Side-chain substitutions in a minibinder for CowN

The target is the N(2)-fixation sustaining protein CowN from Trichlorobacter lovleyi.

Target sequence: MSKPDRYVSFVGIDGDSNARKLVALLRRHIDDPARTNRFWELFKDKLEKINKPDETSGFSQDELYLVHAYINNIRELFETYDDQPALALLDRIEAESC

Starting binder sequence: SSLRRRLLAKLKFPPPKDMAKKAVKEGQDIAEGIELLKNNIGVAKKRKEYVKENREEIGELLSGLTVLFLEDLIDMYEVVIEMLEEELEEEQ

Co-folded model of the target and the binder:
Amino acid sequence: MSKPDRYVSFVGIDGDSNARKLVALLRRHIDDPARTNRFWELFKDKLEKINKPDETSGFSQDELYLVHAYINNIRELFETYDDQPALALLDRIEAESC
Amino acid sequence: SSLRRRLLAKLKFPPPKDMAKKAVKEGQDIAEGIELLKNNIGVAKKRKEYVKENREEIGELLSGLTVLFLEDLIDMYEVVIEMLEEELEEEQ
């Protein structure tokens, strides 16, 4: 008995996918010693904790939370380096939250 | 599913440089700006504990996001304090 074709049902159902892509584009800049700073090094520390619950609260951060919480910092960075593909993806992520 | 996204859209920080400028303006000098930020850390810590203790009333999603955001806010205040302390040392 053959099975019908099945779709993984949602293009974009994985908002973490777009946020993970955004973070990858961001790392291209902040992994460069000439472009990073104290704040971006703190941000990288948070990236290392994404899959781990916070020991105090038991909650964990994810890429989507970090992108939203720091969206103004991220936008400023991409604007500084004229990274138009990253800015377009950032706009898409923000629009998906409305 | 979209509730979380709408809550996340409301939780965002100013850049550290803007936070530093505001603190110094409100404090009228760098040293007083630093003290304002230290006071803000204390308030954020107290609010974080309140949210944790009242999780059932507030709800799991909102309390969890609020605790994470307050932890990040405290981290941001600490970064800005370090920036301002370095600025004070350079003036000496």
């Amino acid at each position: 008995m053959s099975k019908p074709d099945r779709y993984v049902s949602f293009v974009g159902i994985d908002g973490d996918s777009n946020a993970r892509k955004l973070v990858a584009l961001l790392r291209r800049h902040i992994d460069d010693p000439a472009r990073t700073n104290r704040f971006w090094e703190l941000f990288k520390d948070k990236l290392e904790k994404i899959n781990k619950p916070d020991e105090t609260s038991g909650f964990s951060q994810d890429e989507l939370y970090l992108v939203h919480a720091y969206i103004n910092n991220i936008r400023e960075l991409f604007e500084t380096y004229d990274d138009q593909p990253a800015l377009a993806l950032l706009d898409r992520i923000e629009a998906e939250s409305c | 599913s979209s509730l979380r996204r709408r809550l996340l859209a409301k939780l965002k920080f100013p850049p550290p440089k803007d936070m530093a400028k505001k603190a110094v303006k409100e404090g009228q000098d760098i040293a007083e700006g630093i003290e304002l930020l230290k006071n803000n850390i204390g308030v954020a810590k107290k609010r974080k504990e309140y949210v944790k203790e009242n999780r059932e009333e507030i709800g799991e999603l909102l309390s969890g996001l609020t605790v994470l955001f307050l932890e990040d806010l405290i981290d941001m205040y600490e970064v800005v304090i370090e920036m301002l302390e370095e600025e004070l040392e350079e003036e000496q």

All structures here are computed, and the effect of each substitution is inferred from the predicted interface rather than measured.

Consider changing binder arginine 4 to methionine, proline 16 to leucine and lysine 52 to arginine. Relative to the starting design, predicted affinity is lowered. Met4 lies against target Phe59 but cannot replace the salt bridge from Arg4 to target Asp62. Leu16 still meets target Phe39, while Arg52 loses the lysine's contact with target Thr56. The missing charge pair is a plausible cause, though not an isolated one. The starting design remains the current lead.

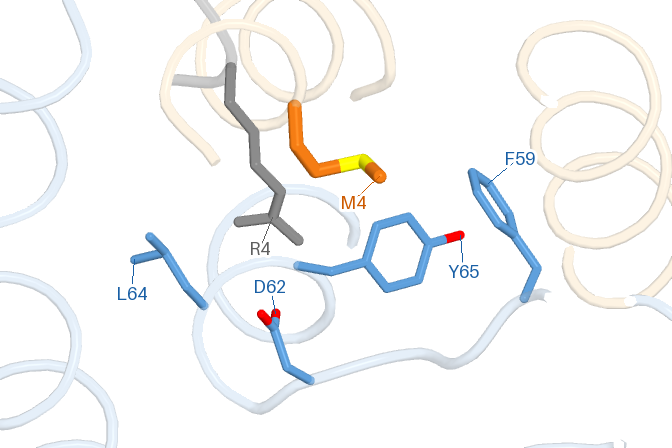
Arginine 4 (gray) to methionine (orange), with target Phe59, Asp62, Leu64 and Tyr65 (blue). The close-ups each come from a single predicted structure, whose polar contacts are dashed; the text counts only contacts that most of the models share.

If leucine 11 is changed to arginine, glutamate 60 to leucine and aspartate 72 to serine, the binder is predicted to bind far worse. In the current lead, Asp72 pairs with target Lys46 and hydrogen bonds to target Gln61 and Tyr65. A short, neutral serine probably cannot sustain this network, but the variant has no reliable placement, and the other substitutions may contribute.

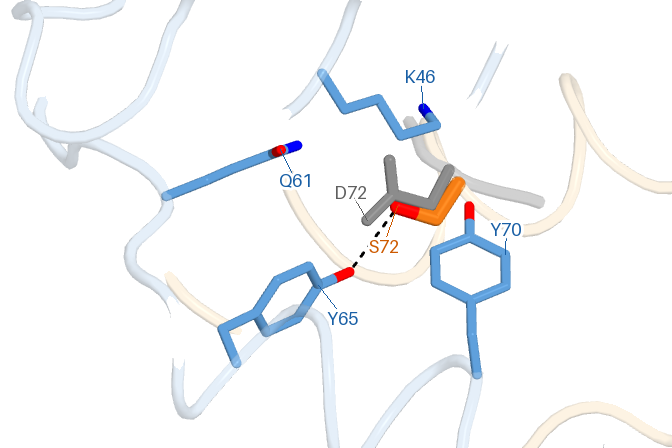
Aspartate 72 to serine, with target Lys46, Gln61, Tyr65 and Tyr70.

For the variant with arginine 4 to leucine, leucine 11 to tyrosine and lysine 12 to tyrosine, the prediction is much weaker binding. Leucine cannot form the salt bridge to target Asp62, and two aromatic rings may crowd the binder loop beside target Ala69. The complex is too uncertain to check either explanation.

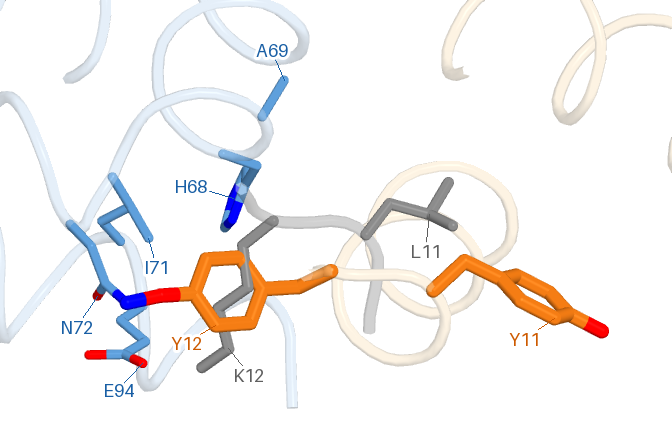
Leucine 11 and lysine 12 to tyrosine, with target His68, Ala69 and Ile71.

Modeled next is aspartate 72 to asparagine, which appears to impair binding. Asn72 hydrogen bonds to target Lys46, Gln61 and Tyr70, but loses the salt bridge to Lys46 and the contacts with target Tyr65. Because the two side chains are nearly the same size, the result suggests that the charged carboxylate itself matters.

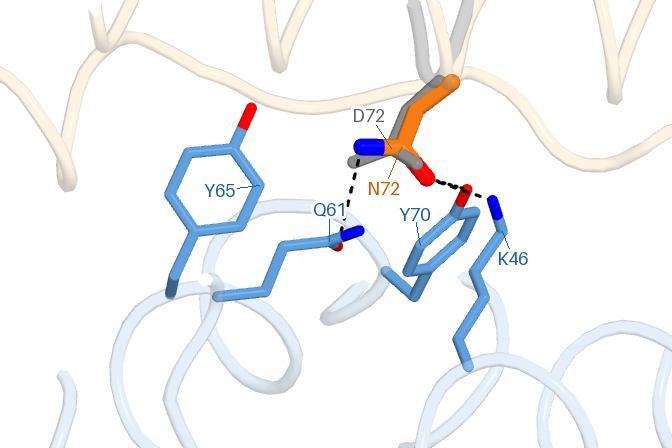
Aspartate 72 to asparagine, with target Lys46, Gln61, Tyr65 and Tyr70.

Consider leucine 68 to isoleucine with phenylalanine 69 to tryptophan. Predicted affinity is slightly raised. Ile68 keeps the leucine's contacts with target Phe59, Gln61 and Tyr65 and adds Ser60, while Trp69 only grazes Tyr65. Both positions lose backbone hydrogen bonds to that tyrosine. A closer fit to the target loop may compensate, although neither substitution can be credited alone. This variant becomes the current lead.

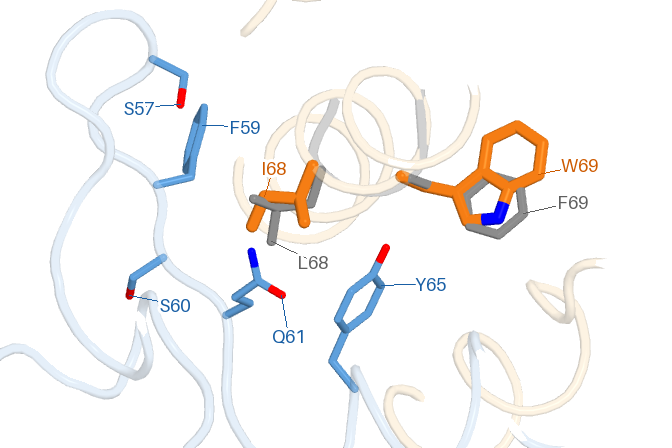
Leucine 68 to isoleucine and phenylalanine 69 to tryptophan, with target Phe59, Ser60, Gln61 and Tyr65.

If valine 67 is changed to tryptophan, the binder is expected to bind better. Val67 has no consistent partner in the current lead, whereas Trp67 rests against target Thr56 and Ser57 and hydrogen bonds to target Asp54. The large indole, which offers both a flat surface and a hydrogen bond donor, apparently spans a gap that valine cannot. Trp67 is carried forward.

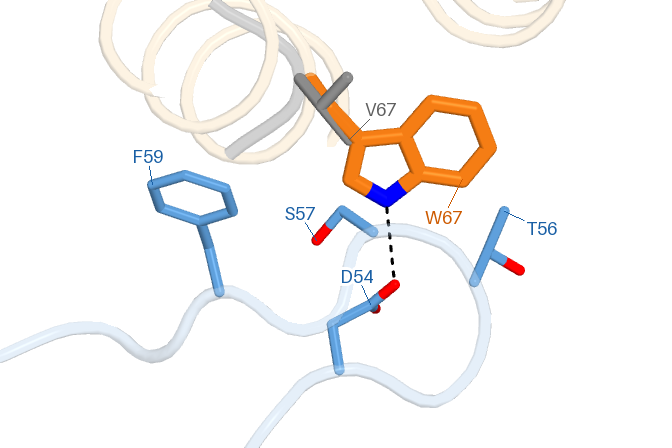
Valine 67 to tryptophan, with target Asp54, Thr56, Ser57 and Phe59.

For the arginine 55 to lysine variant, predicted binding is about the same. Arg55 hydrogen bonds to the backbone of target Ser57 and leans on target Phe59, whereas Lys55 only brushes that loop. New contacts from binder Leu61 and Leu65 to Phe59 may offset the loss. The current lead keeps arginine.

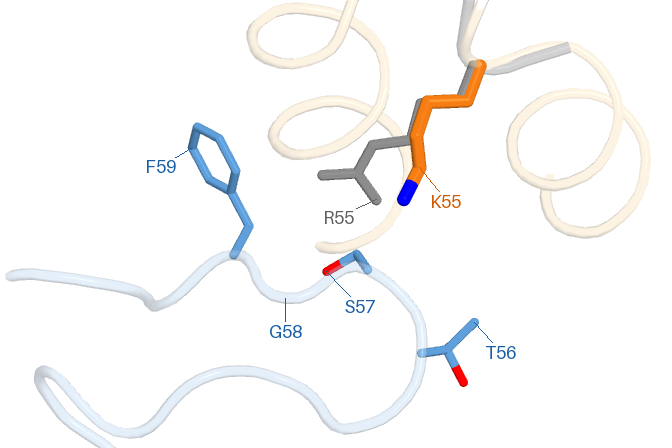
Arginine 55 to lysine, with target Thr56, Ser57 and Phe59.

Modeled here are lysine 12 to proline and isoleucine 68 to methionine, which appear to leave binding essentially unaffected. Pro12 still touches target Ile71 but gives up the lysine's salt bridge to target Glu94. Met68 covers the same target residues as isoleucine and adds a backbone hydrogen bond to target Tyr65. Preserved packing may explain the tolerance, and neither substitution is kept.

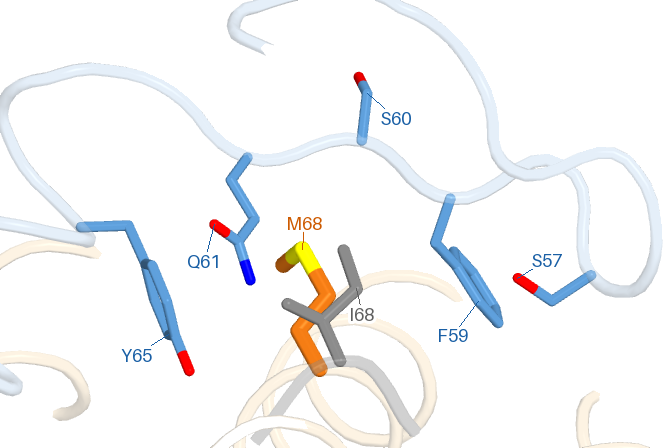
Isoleucine 68 to methionine, with target Phe59, Ser60, Gln61 and Tyr65.

Consider serine 1 to tyrosine, lysine 12 to methionine and arginine 55 to threonine. Predicted affinity is neither clearly raised nor lowered. Tyr1 hardly reaches the target, and Thr55 trades the arginine's loop contacts for a hydrogen bond to target Arg6. Met12 retains target Ile71 but not Glu94, again suggesting that this salt bridge is dispensable. The current lead stands.

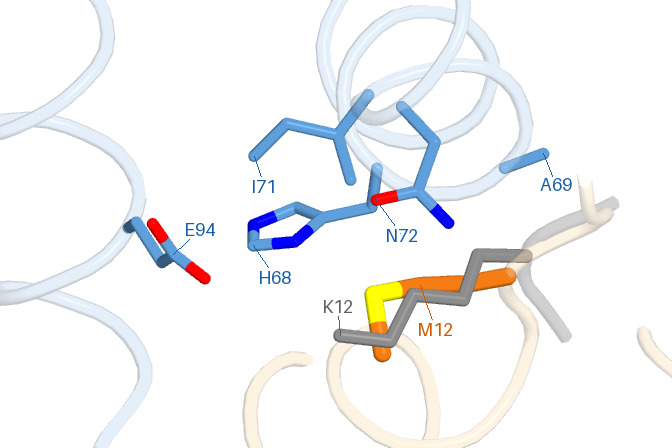
Lysine 12 to methionine, with target Ala69, Ile71 and Glu94.

If serine 2 is changed to methionine, tryptophan 67 to histidine and aspartate 75 to valine, predicted binding is far worse. The binder sits differently, and none of the new residues holds a consistent contact. Gone are the hold of Trp67 on the target loop and the contacts of Asp75 with target Leu42 and Lys46, the latter a salt bridge. Either loss could matter, and the variant is dropped.

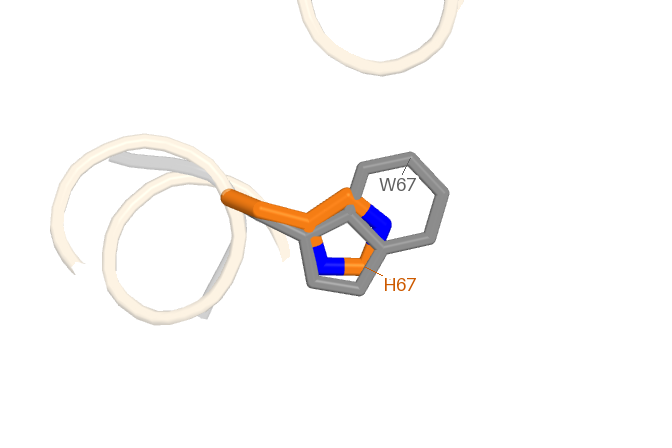
Tryptophan 67 to histidine, with the current lead superimposed on the variant and no target residue near enough to draw.

For the alanine 9 to glutamine variant, computed binding is about the same. Ala9 skims target His68 and Ser97, and the longer glutamine reaches the target's terminal Cys98. A contact at the end of the chain seems to add little, and the substitution is not retained.

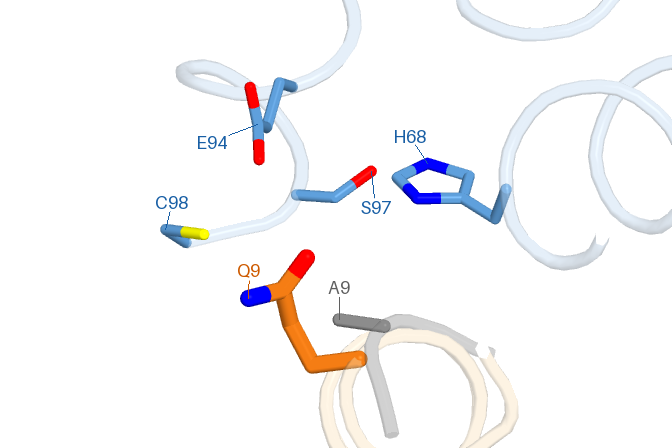
Alanine 9 to glutamine, with target His68, Ser97 and Cys98.

Modeled in this case is arginine 5 to glutamine, which appears to have little effect on binding. Arg5 lies along target Leu64 and Ser97 and pairs with target Glu96, while Gln5 scarcely meets them. Binder Ser1 gains hydrogen bonds to the backbone of target Ser97 and Cys98, perhaps compensating. Arg5 stays.

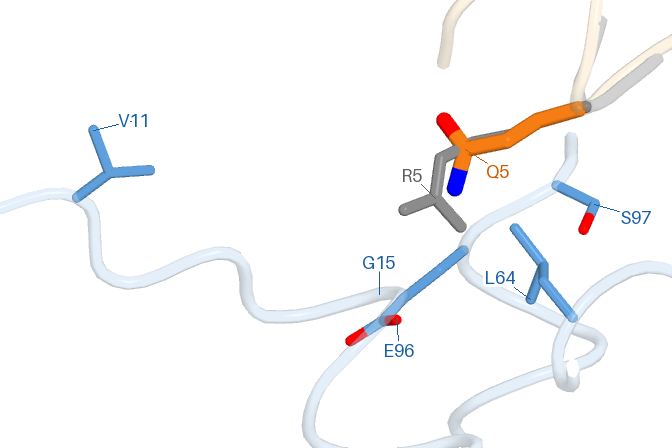
Arginine 5 to glutamine, with target Leu64, Glu96 and Ser97.

Consider lysine 12 to leucine, proline 16 to histidine and aspartate 75 to leucine. Predicted affinity falls far below that of the current lead, and no dependable binding geometry emerges. Position 12 has already tolerated nonpolar residues, so suspicion falls on replacing Pro16, which sits against target Phe39, or Asp75, whose pairing with target Lys46 leucine cannot reproduce.

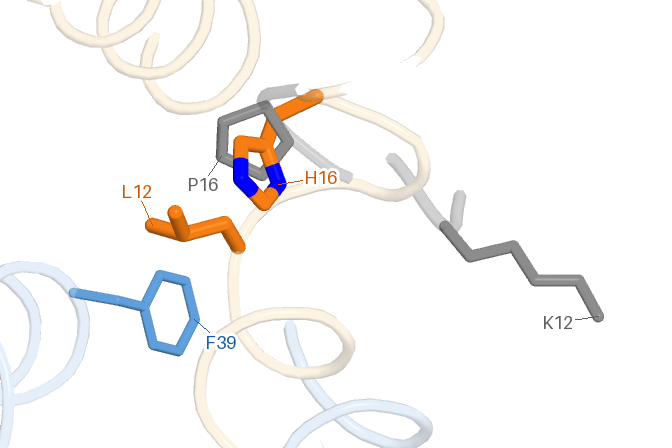
Lysine 12 to leucine and proline 16 to histidine, with target Phe39 and the current lead superimposed on the variant.

If proline 15 is changed to serine, the binder is predicted to bind about equally well. Pro15 rests on target Asn72, whereas Ser15 only grazes target Asn73. The backbone hydrogen bond from binder Phe13 to Asn72 also disappears, suggesting that this asparagine contributes little. The current lead is unchanged.

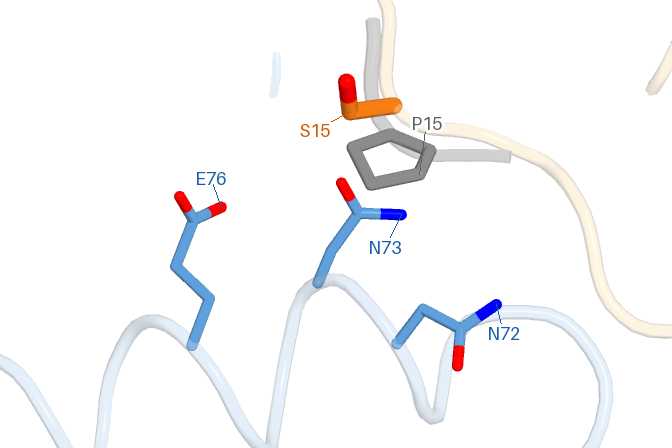
Proline 15 to serine, with target Asn72, Asn73 and Glu76.

For the arginine 55 to glutamine variant, expected binding is about the same. Gln55 loses the hydrogen bond to target Ser57 and most of the contact with target Phe59, while binder Lys52 moves against Ser57. Arginine is retained, but the tolerance of lysine, threonine and glutamine implies that it is not essential.

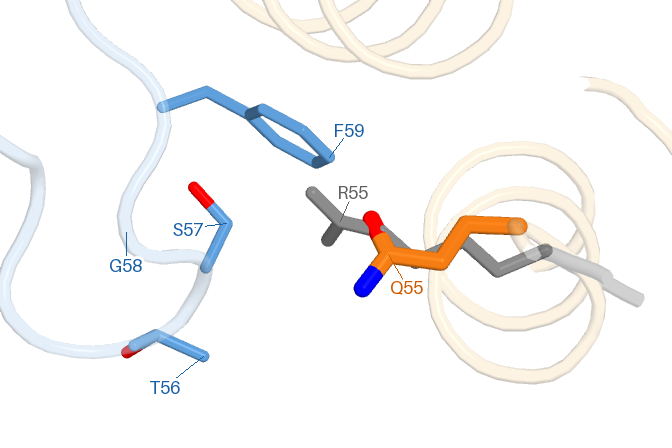
Arginine 55 to glutamine, with target Thr56, Ser57 and Phe59.

Modeled together, alanine 9 to serine, phenylalanine 13 to alanine and isoleucine 68 to valine appear to enhance binding. Ser9 remains peripheral. Ala13 keeps the backbone hydrogen bond to target Ala69 and the contact with target Tyr70, while its other backbone bond shifts from target Asn72 to Asn73. Val68 retains target Gln61 and Tyr65 but releases Phe59 and Ser60. Smaller side chains may let the binder settle, since its Lys52, Ser63 and Trp67 gain packing against target Ser57, Phe59 and Asp54, respectively. The individual effects cannot be separated, and all three substitutions enter the current lead.

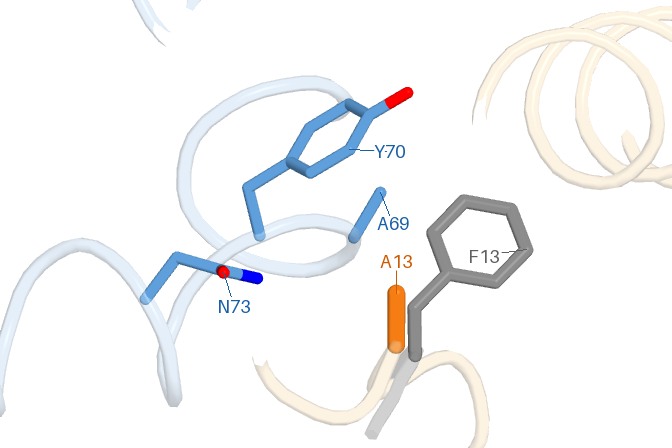
Phenylalanine 13 to alanine, with target Ala69, Tyr70 and Asn73.

Consider leucine 11 to phenylalanine with glycine 64 to glutamine. Predicted affinity is lowered. Gln64 adds packing against target Phe59 and a hydrogen bond to the backbone of target Ser60, but Phe11 loses the leucine's contact with target Tyr65. Binder Ala13 and Trp69 also lose backbone hydrogen bonds to target Asn73 and Tyr65, so the added bulk may disturb the wider fit.

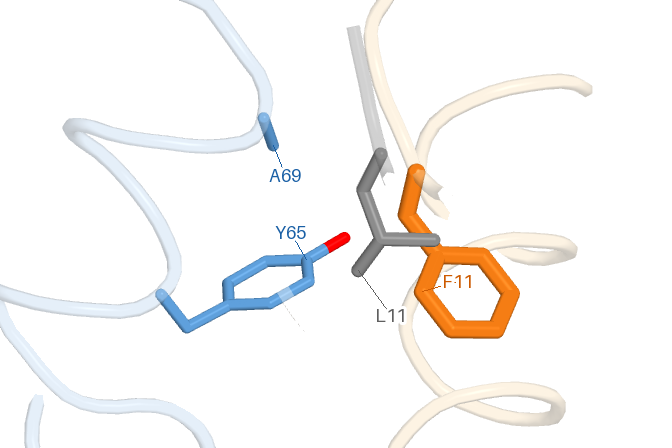
Leucine 11 to phenylalanine, with target Tyr65 and Ala69.

The best design overall carries Ser9, Ala13, Trp67, Val68 and Trp69. Its interface is modeled with confidence, and it is predicted to bind far better than the starting design.

Final binder sequence: SSLRRRLLSKLKAPPPKDMAKKAVKEGQDIAEGIELLKNNIGVAKKRKEYVKENREEIGELLSGLTWVWLEDLIDMYEVVIEMLEEELEEEQ

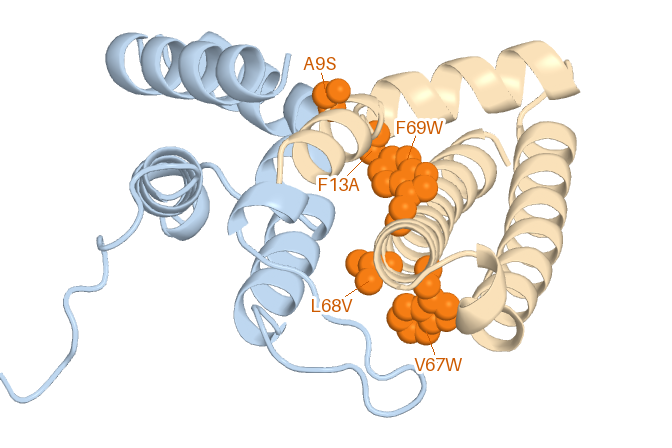
The final complex, with the target pale blue, the binder pale orange and the substituted side chains as orange spheres.

The predictions favor a binder that presents carboxylates to target Lys46. The evidence is direct for binder Asp72, where even asparagine falls short, and comes from combined substitutions for Asp75. They also favor tryptophan at binder position 67, reaching the target loop from Asp54 to Phe59, and a modest hydrophobic residue at 68 against target Gln61 and Tyr65. Binder Leu8 and Leu11 cover the same tyrosine, Pro16 and Met76 meet target Phe39, and Arg4 pairs with target Asp62, although none of these is tested alone. At position 13, alanine suffices for the backbone bond to target Ala69.

Binder positions 5, 9, 12, 15 and 55 tolerate some variation. The predictions argue against neutralizing Asp72 and, less certainly, against removing the charge at 4 or 75, shrinking Trp67, replacing Pro16 or putting a larger residue at 11.